The target was a bacterial DUF5678 domain-containing protein, with this sequence: MPKFKDYFNQMFKEHQELFFRFKLLNDDYGKDRQKYKAEFDEIGGQVVAIIKEWESKLCGHMEKGENAVFSSKLADKFWEEVRSYFPYIDLVGVQIKTVKL

The starting binder was a nanobody, with this sequence: QGQLVESGGGLVQPGGSLRLSCADAGSNISRYPMAWYRQAPGKERELVARIFVVGPTEYADFVKGRFTISRDNAKSTLYLQMNSLKPEDTAMYYCARQRRARSGAYNYWGQGTRVTVSA

Predicted complex (target, then binder):
Amino acid sequence: MPKFKDYFNQMFKEHQELFFRFKLLNDDYGKDRQKYKAEFDEIGGQVVAIIKEWESKLCGHMEKGENAVFSSKLADKFWEEVRSYFPYIDLVGVQIKTVKL
Amino acid sequence: QGQLVESGGGLVQPGGSLRLSCADAGSNISRYPMAWYRQAPGKERELVARIFVVGPTEYADFVKGRFTISRDNAKSTLYLQMNSLKPEDTAMYYCARQRRARSGAYNYWGQGTRVTVSA
């Protein structure tokens, strides 16, 4: 199992109740953004904070020398895994009224 | 790690239009938030527009409906259509691939393309 996927699975297991709640909320937000926006941002904010903490752990022991490029690629893969589970996660805290102003 | 290459900049009169392109030879841009930033001489780099993985877009207030960000995932190309250009739009325009859209995370930058709006 790739290290980024193993880290994602461990993170999910440690925060399973919150992440499962957010998975359902992510689905609901995709169907009706205005109705679910407040709860999505509140719960999503907690989820994003945890994901950032785990990203830091994943990259932390890769700080040596040539590992900077490798750590960047590893973090990118980790976030690809995150987005496969939480498709709308980048919209946490984003104020989207109309597409164009 | 891919390489972002901007094109489409140039000299244009006020009220004119330009279409900026950003191609990624090394990665699939559809998996990341993508953005256009600009930097005018003596100013900090600022967000112009962002397109999220799931499709919604975000624009800086100064855009006021004049610019449109879009993406062609089949061509792995990001676009910025710029209409009703003003002298204050003069800047270097940069394409960015973002790890995280809103948290100041690692941004992967292109080299920039220059836009000059001059009477």
């Amino acid at each position: 199992m790739p290290k980024f996927k193993d880290y994602f699975n461990q993170m999910f297991k440690e925060h399973q109740e919150l992440f499962f709640r957010f998975k359902l909320l992510n689905d609901d937000y995709g169907k009706d953004r205005q109705k679910y926006k407040a709860e999505f941002d509140e719960i999503g904010g907690q989820v994003v904070a945890i994901i950032k903490e785990w990203e830091s752990k994943l990259c932390g022991h890769m700080e040596k020398g040539e590992n900077a490029v490798f750590s960047s690629k590893l973090a990118d893969k980790f976030w690809e895994e995150v987005r496969s589970y939480f498709p709308y996660i980048d919209l946490v805290g984003v104020q989207i009224k109309t597409v164009k102003l | 790690q891919g390489q972002l290459v901007e094109s489409g900049g140039g000299l244009v009169q006020p009220g004119g239009s330009l279409r900026l392109s950003c191609a990624d030879a090394g990665s699939n841009i559809s998996r990341y938030p993508m953005a256009w930033y600009r930097q005018a001489p003596g100013k900090e780099r600022e967000l112009v527009a962002r397109i999220f993985v799931v499709g919604p877009t975000e624009y800086a207030d100064f855009v006021k409906g004049r610019f449109t960000i879009s993406r062609d995932n089949a061509k792995s190309t990001l676009y910025l259509q710029m209409n009703s250009l003003k002298p204050e739009d003069t800047a270097m325009y940069y394409c960015a691939r973002q790890r995280r859209a809103r948290s100041g995370a690692y941004n992967y930058w292109g080299q920039g393309t220059r836009v000059t709006v001059s009477a």

The site was largely helical and had two parts. In one, the acidic target residues Glu55, Asp76 and Glu80, together with Trp79, met arginines from the binder's CDR1 and CDR3 loops. In the other, the more hydrophobic target residues Pro87, Tyr88, Leu91 and Val94, along with Asp90, lay against CDR2. Residues are numbered sequentially along each chain, without an antibody scheme. All structures and binding effects described here were predicted by a model, and none was measured in an experiment.

The first mutant, Phe52Tyr in CDR2, was predicted to bind more tightly than the start. The phenylalanine had rested on target Asp90, Leu91 and Val94, and the tyrosine kept Asp90 and Leu91 but left Val94. A hydroxyl may suit this partly polar surface, although no new contact explained the gain. This mutant became the running best.

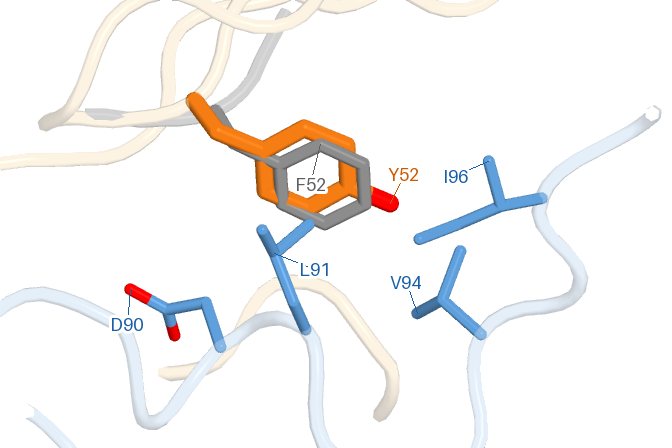
Phe52Tyr is shown with the old side chain in gray, the new one in orange, and target Asp90, Leu91 and Val94 in blue. The close-ups each come from a single predicted structure, whose polar contacts are dashed; a bond that most other predictions lack is treated as absent in the text.

Arg99Thr with Arg102Ser, both in CDR3, came out far behind in the prediction. Binder Arg99 had formed salt bridges with target Glu55 and Asp76, hydrogen-bonded to Ser72 and lain against Ala75 and Trp79, while binder Arg102 had touched target Val94. The mutant could not be placed reliably on the target, so its contacts were unknown.

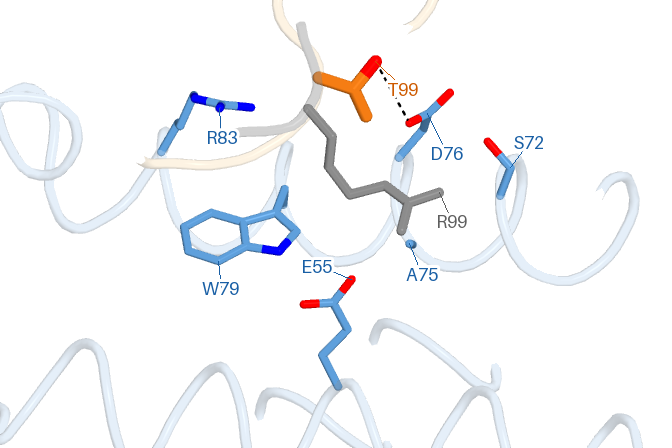
Arg99Thr is shown with target Glu55, Ser72, Asp76 and Trp79.

Pro56Ile in CDR2, paired with Arg99Thr, was superior by the score. The proline had only grazed target Leu91, whereas the isoleucine reached target Arg33, Tyr88, Leu91 and Ile96. Binder Thr99 gave up the arginine's salt bridges but hydrogen-bonded to target Asp76. The nanobody shifted, and its Gln98 gained a hydrogen bond to target Asp90. Better hydrophobic packing plausibly outweighed the lost charge pairs, though neither mutation was tested alone. Both were carried forward.

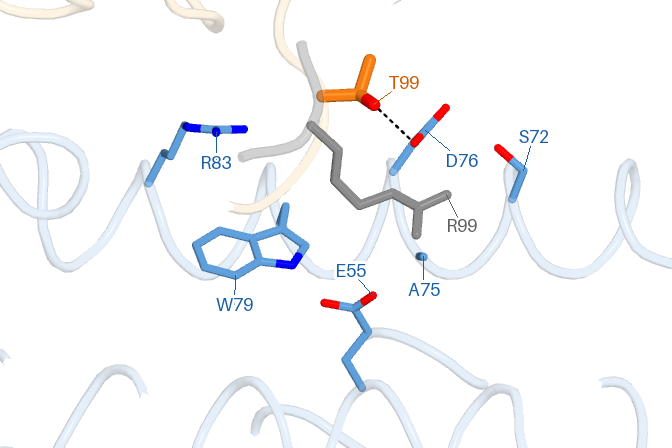
Arg99Thr appears beside target Glu55, Asp76, Trp79 and Arg83.

With Pro33Ala in CDR1 and Glu58Asp in CDR2, predicted binding was much weaker than for the new running best. Binder Pro33 had sat against target Arg83 and Asp90, while the alanine scarcely reached Asp90. Either acid at binder position 58 touched target Ile96. This points tentatively to the proline, whose ring both supplies packing surface and stiffens a loop.

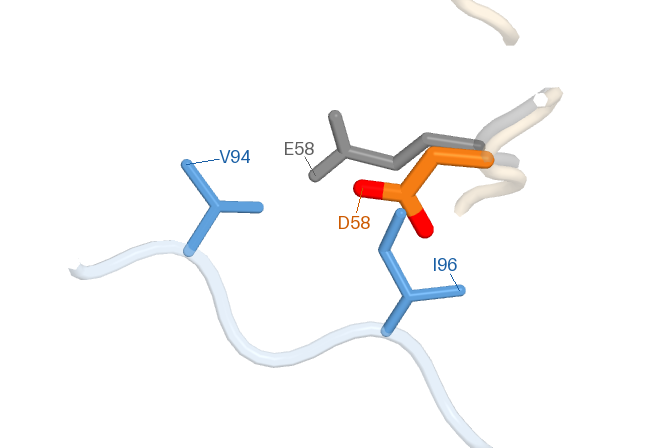
Glu58Asp is drawn with target Val94 and Ile96.

Ile56Tyr alone was expected to reduce affinity sharply. The tyrosine still met target Arg33 and Leu91 but lost the isoleucine's contacts with Tyr88 and Ile96. A larger side chain need not pack better, and this flat, rigid ring probably followed the surface less well than an aliphatic chain.

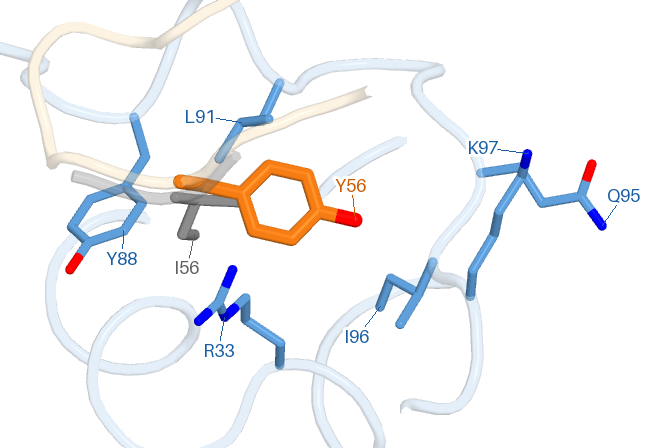
Ile56Tyr is shown among target Arg33, Tyr88, Leu91 and Ile96.

Val54Ile in CDR2 with Tyr108Leu in CDR3 was inferior by the score. The isoleucine kept the valine's contacts with target Pro87 and Tyr88 and added Leu91, but nearby binder Ile56 lost touch with target Tyr88. The leucine could not replace the hydrogen bond from binder Tyr108 to target Asp76 and made no lasting contact. Either change could have carried the cost.

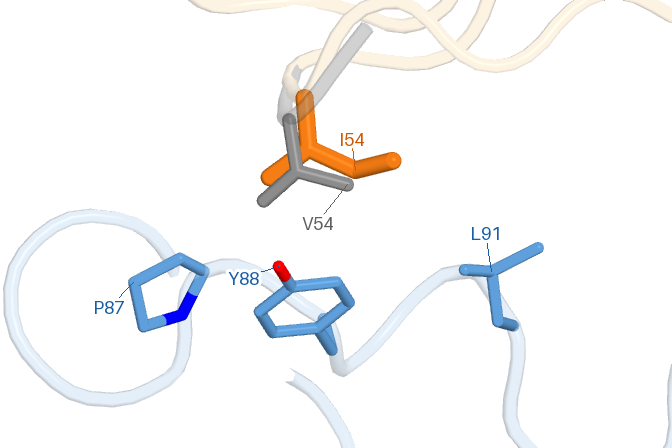
Val54Ile appears with target Pro87, Tyr88 and Leu91.

The CDR1 pair Arg31Lys and Pro33Gln was predicted to bind far more weakly. The salt bridge from binder Arg31 to target Glu80 dwindled to a glancing contact, even though lysine keeps the charge. The glutamine, like the earlier alanine, left target Arg83 and only brushed Asp90. This again suggested a role for the proline, without isolating it.

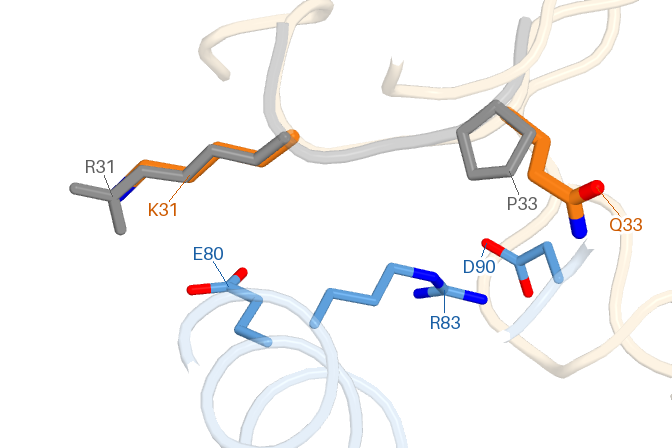
Arg31Lys and Pro33Gln are shown with target Glu80, Arg83 and Asp90.

Tyr52Phe with Val53Pro, both in CDR2, came out behind in the prediction. The phenylalanine regained target Val94. Binder Val53 had lightly touched target Arg83, Pro87 and Asp90, and the proline kept only the faint contact with Asp90. The result agreed with the earlier preference for tyrosine, though the proline may also have strained the loop.

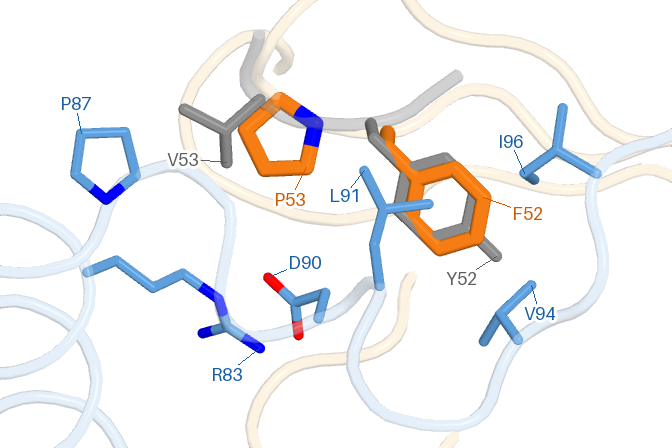
Tyr52Phe and Val53Pro are drawn near target Pro87, Asp90, Leu91 and Val94.

Predicted binding was much weaker for Glu58Tyr in CDR2 combined with Arg100Trp in CDR3. In the running best, binder Arg100 formed salt bridges with target Glu55 and Asp76, as binder Arg99 once had. The neutral tryptophan kept only the packing against target Trp79, and the new tyrosine loosened the contact with target Ile96. Losing the positive charge beside these acids was a likely cause.

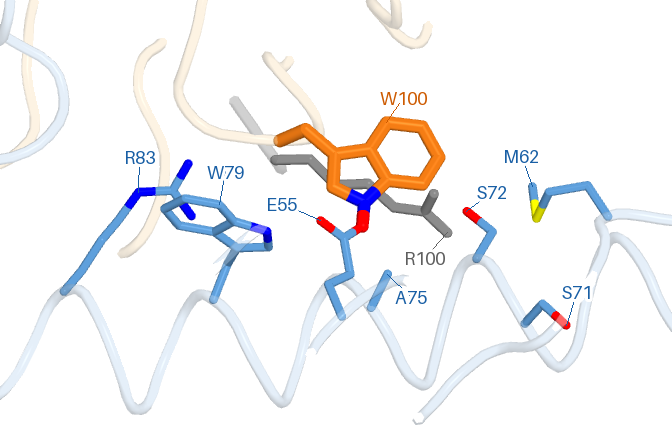
Arg100Trp is shown with target Glu55, Ala75, Trp79 and Arg83.

Arg100Trp with Arg102Tyr was far inferior by the score. The tryptophan lay against target Lys52 and Trp79, again without the salt bridges. Binder position 102 moved from target Val94 to Ser56, Cys59, Gly60 and Glu63. The added aromatic packing apparently could not make up for what the arginines had supplied.

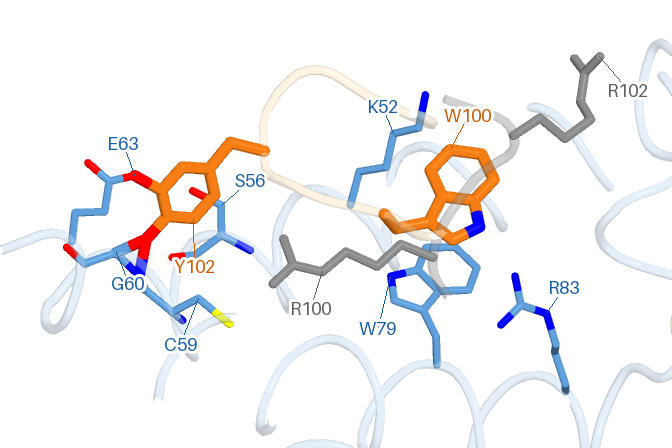
Arg100Trp and Arg102Tyr appear with target Lys52, Ser56, Cys59, Glu63 and Trp79.

Together, Tyr52Arg and Arg100Gly were expected to reduce affinity greatly. They removed both the ring resting on target Asp90 and Leu91 and the side chain pairing with target Glu55 and Asp76. Both parts of the site may have suffered, but the modelled complex was too uncertain to show how.

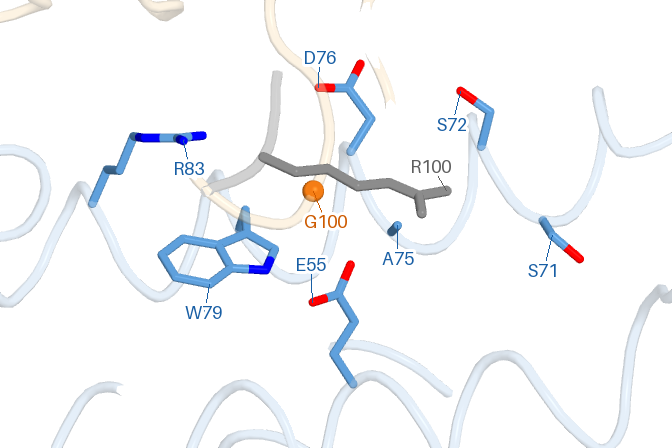
Arg100Gly is drawn with target Glu55, Asp76 and Trp79.

Tyr52Thr with Arg100Lys fell far behind the running best in the prediction. The nanobody sat differently on the target. The threonine still touched target Asp90 and Leu91, while the lysine kept the salt bridge to target Asp76 but lost Glu55, Ala75, Trp79 and Arg83. With the whole arrangement changed, the loss could not be assigned to either mutation.

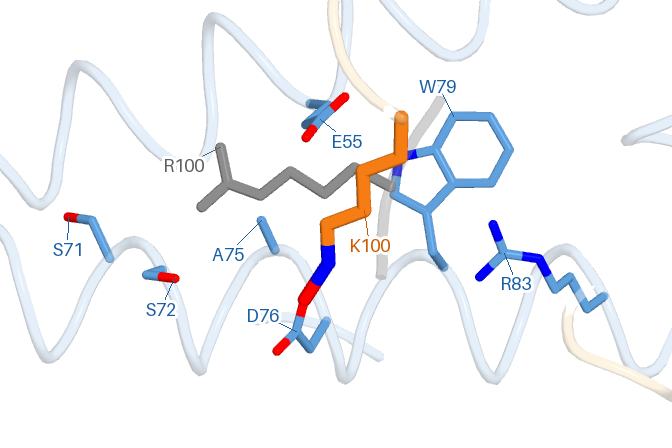
Arg100Lys is shown beside target Glu55, Ala75, Asp76 and Trp79.

The mutant carrying Ile56Met and Thr99Arg was predicted to bind far more tightly. As the nanobody shifted, the methionine kept target Arg33 and exchanged Tyr88, Leu91 and Ile96 for Val99, Lys100 and Leu101 at the end of the target chain. Binder Tyr52 also reached target Val99. The restored binder Arg99 recovered its salt bridges to target Glu55 and Asp76, its hydrogen bonds to Ser72 and its packing against Ala75 and Trp79. Arginine suits such a spot because its long stem can lie on nonpolar surface while its charged tip reaches the acids. Either mutation or both could have driven the gain, and the pair joined Tyr52 in the running best.

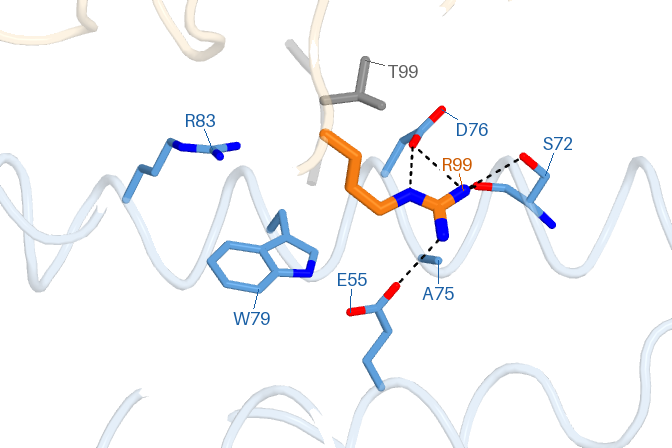
Thr99Arg appears among target Glu55, Ser72, Ala75, Asp76 and Trp79.

Met56Gln made predicted binding much weaker. The glutamine hydrogen-bonded to target Arg33 and touched Leu91, but let go of target Val99, Lys100 and Leu101. Its neighbors followed: binder Thr57 lost a backbone-to-backbone hydrogen bond with target Lys100, and binder Tyr52 and Glu58 lost target Val99 and Thr98, respectively. Since glutamine is close to methionine in length, its polarity was the probable problem.

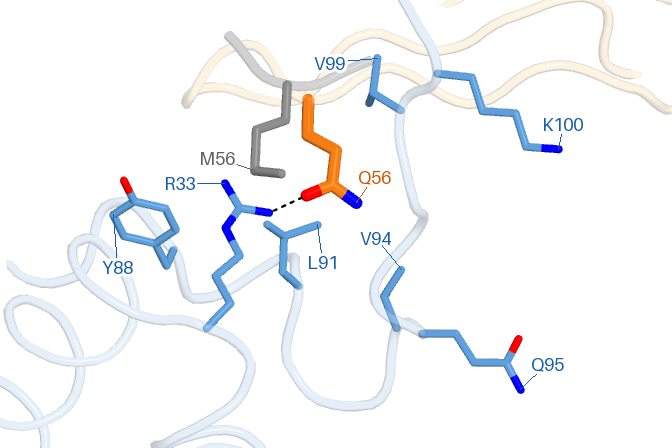
Met56Gln is shown with target Arg33, Leu91, Val99 and Lys100.

Arg99Thr with Arg100Gly was inferior by the score. The salt bridges from both arginines disappeared, leaving the threonine against target Asp76 and the glycine backbone hydrogen-bonded to target Arg83. Binder Ala101 moved onto target Lys52 and Trp79, and binder Gln98 bonded to target Asp90. This rearrangement of the loop may have cushioned the loss.

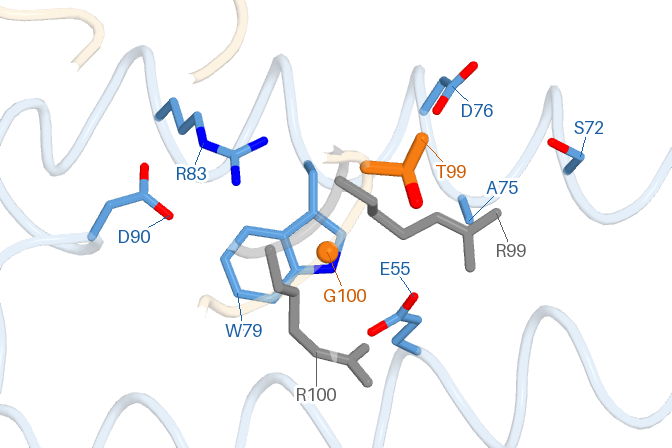
Arg99Thr and Arg100Gly are drawn with target Glu55, Asp76, Trp79 and Arg83.

Met56Val was expected to reduce affinity. The valine touched only target Leu91, and the neighboring contacts with target Thr98, Val99 and Lys100 vanished as they had with glutamine. Valine was presumably too short to hold the end of the target chain, though being nonpolar may explain why it cost less than glutamine.

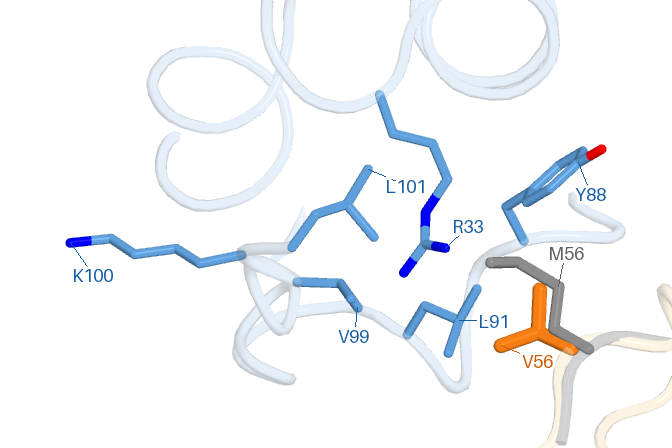
Met56Val appears with target Arg33, Leu91, Val99 and Leu101.

Arg100Lys on its own left predicted binding essentially unchanged. The lysine preserved the salt bridge to target Glu55 and the packing against Trp79. It dropped the contact with target Lys52, which had offered packing but also brought like charges together. With binder Arg99 in place, either positive residue seemed adequate here. The running best kept its arginine.

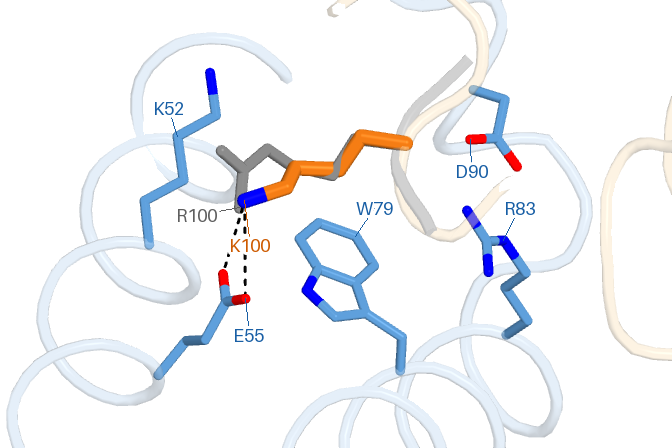
Arg100Lys is shown near target Lys52, Glu55 and Trp79.

Tyr52His came out far behind in the prediction. The tyrosine had spanned target Asp90, Leu91 and Val99, whereas the histidine held only Leu91, and binder Pro33 also lost target Asp90. The smaller, more polar ring probably covered too little of this surface.

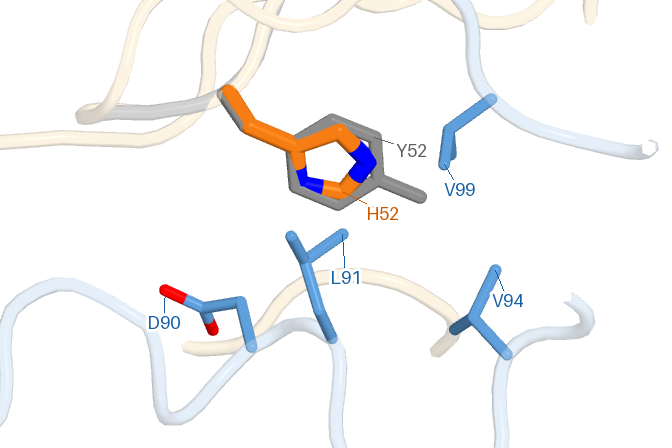
Tyr52His is drawn with target Asp90, Leu91, Val94 and Val99.

Met56Ile with Arg100Gly was predicted to bind much more weakly. The nanobody shifted, and the isoleucine settled against target Arg33, Tyr88 and Ile96, while the contacts with target Thr98 through Leu101 were lost. The glycine gave up the salt bridge to target Glu55 and bonded through its backbone to target Arg83. Isoleucine thus did not reproduce methionine's contacts even with binder Arg99 present, although the glycine may have shared in the cost.

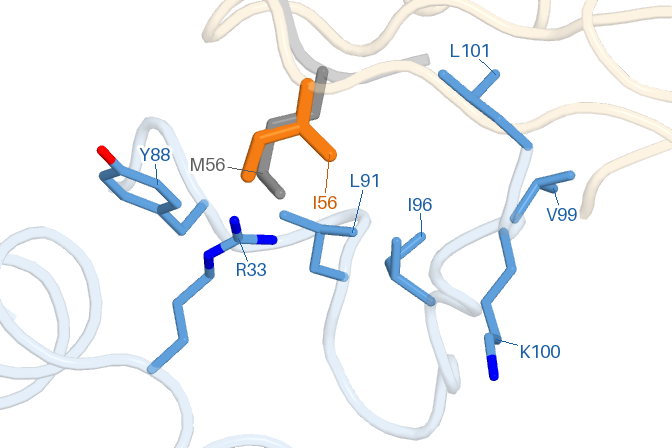
Met56Ile appears among target Arg33, Tyr88, Ile96, Val99 and Leu101.

The best design overall was the one formed by Ile56Met and Thr99Arg. Because binder position 99 had returned to arginine, it differed from the start only by Phe52Tyr and Pro56Met. It was predicted to bind far more tightly than the start, and its interface was modelled with confidence.

Its sequence was: QGQLVESGGGLVQPGGSLRLSCADAGSNISRYPMAWYRQAPGKERELVARIYVVGMTEYADFVKGRFTISRDNAKSTLYLQMNSLKPEDTAMYYCARQRRARSGAYNYWGQGTRVTVSA

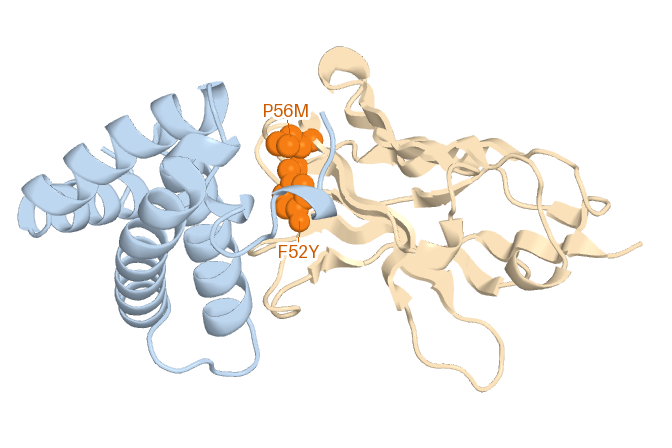
The whole final complex shows the target in pale blue and the binder in pale orange, with side chains that differ from the start as orange spheres.

The predictions favored a binder that served both parts of the site. In CDR2, they preferred tyrosine at position 52, over target Asp90, Leu91 and Val99, and a long, flexible, nonpolar methionine at 56, against target Arg33 and Val99 through Leu101. Histidine or phenylalanine at 52 fared worse, as did a polar, short or aromatic residue at 56.

In CDR3, they favored positive charge facing target Glu55 and Asp76, with arginine at binder position 99 and arginine or lysine at 100. The case for Arg99 rested on paired mutations, as did the cases for keeping binder Arg31 and Pro33 and for avoiding tryptophan or glycine at 100. Overall, the predictions weighed against trading these charge pairs for aromatic bulk, or loosening the hold of CDR2 on the end of the target chain.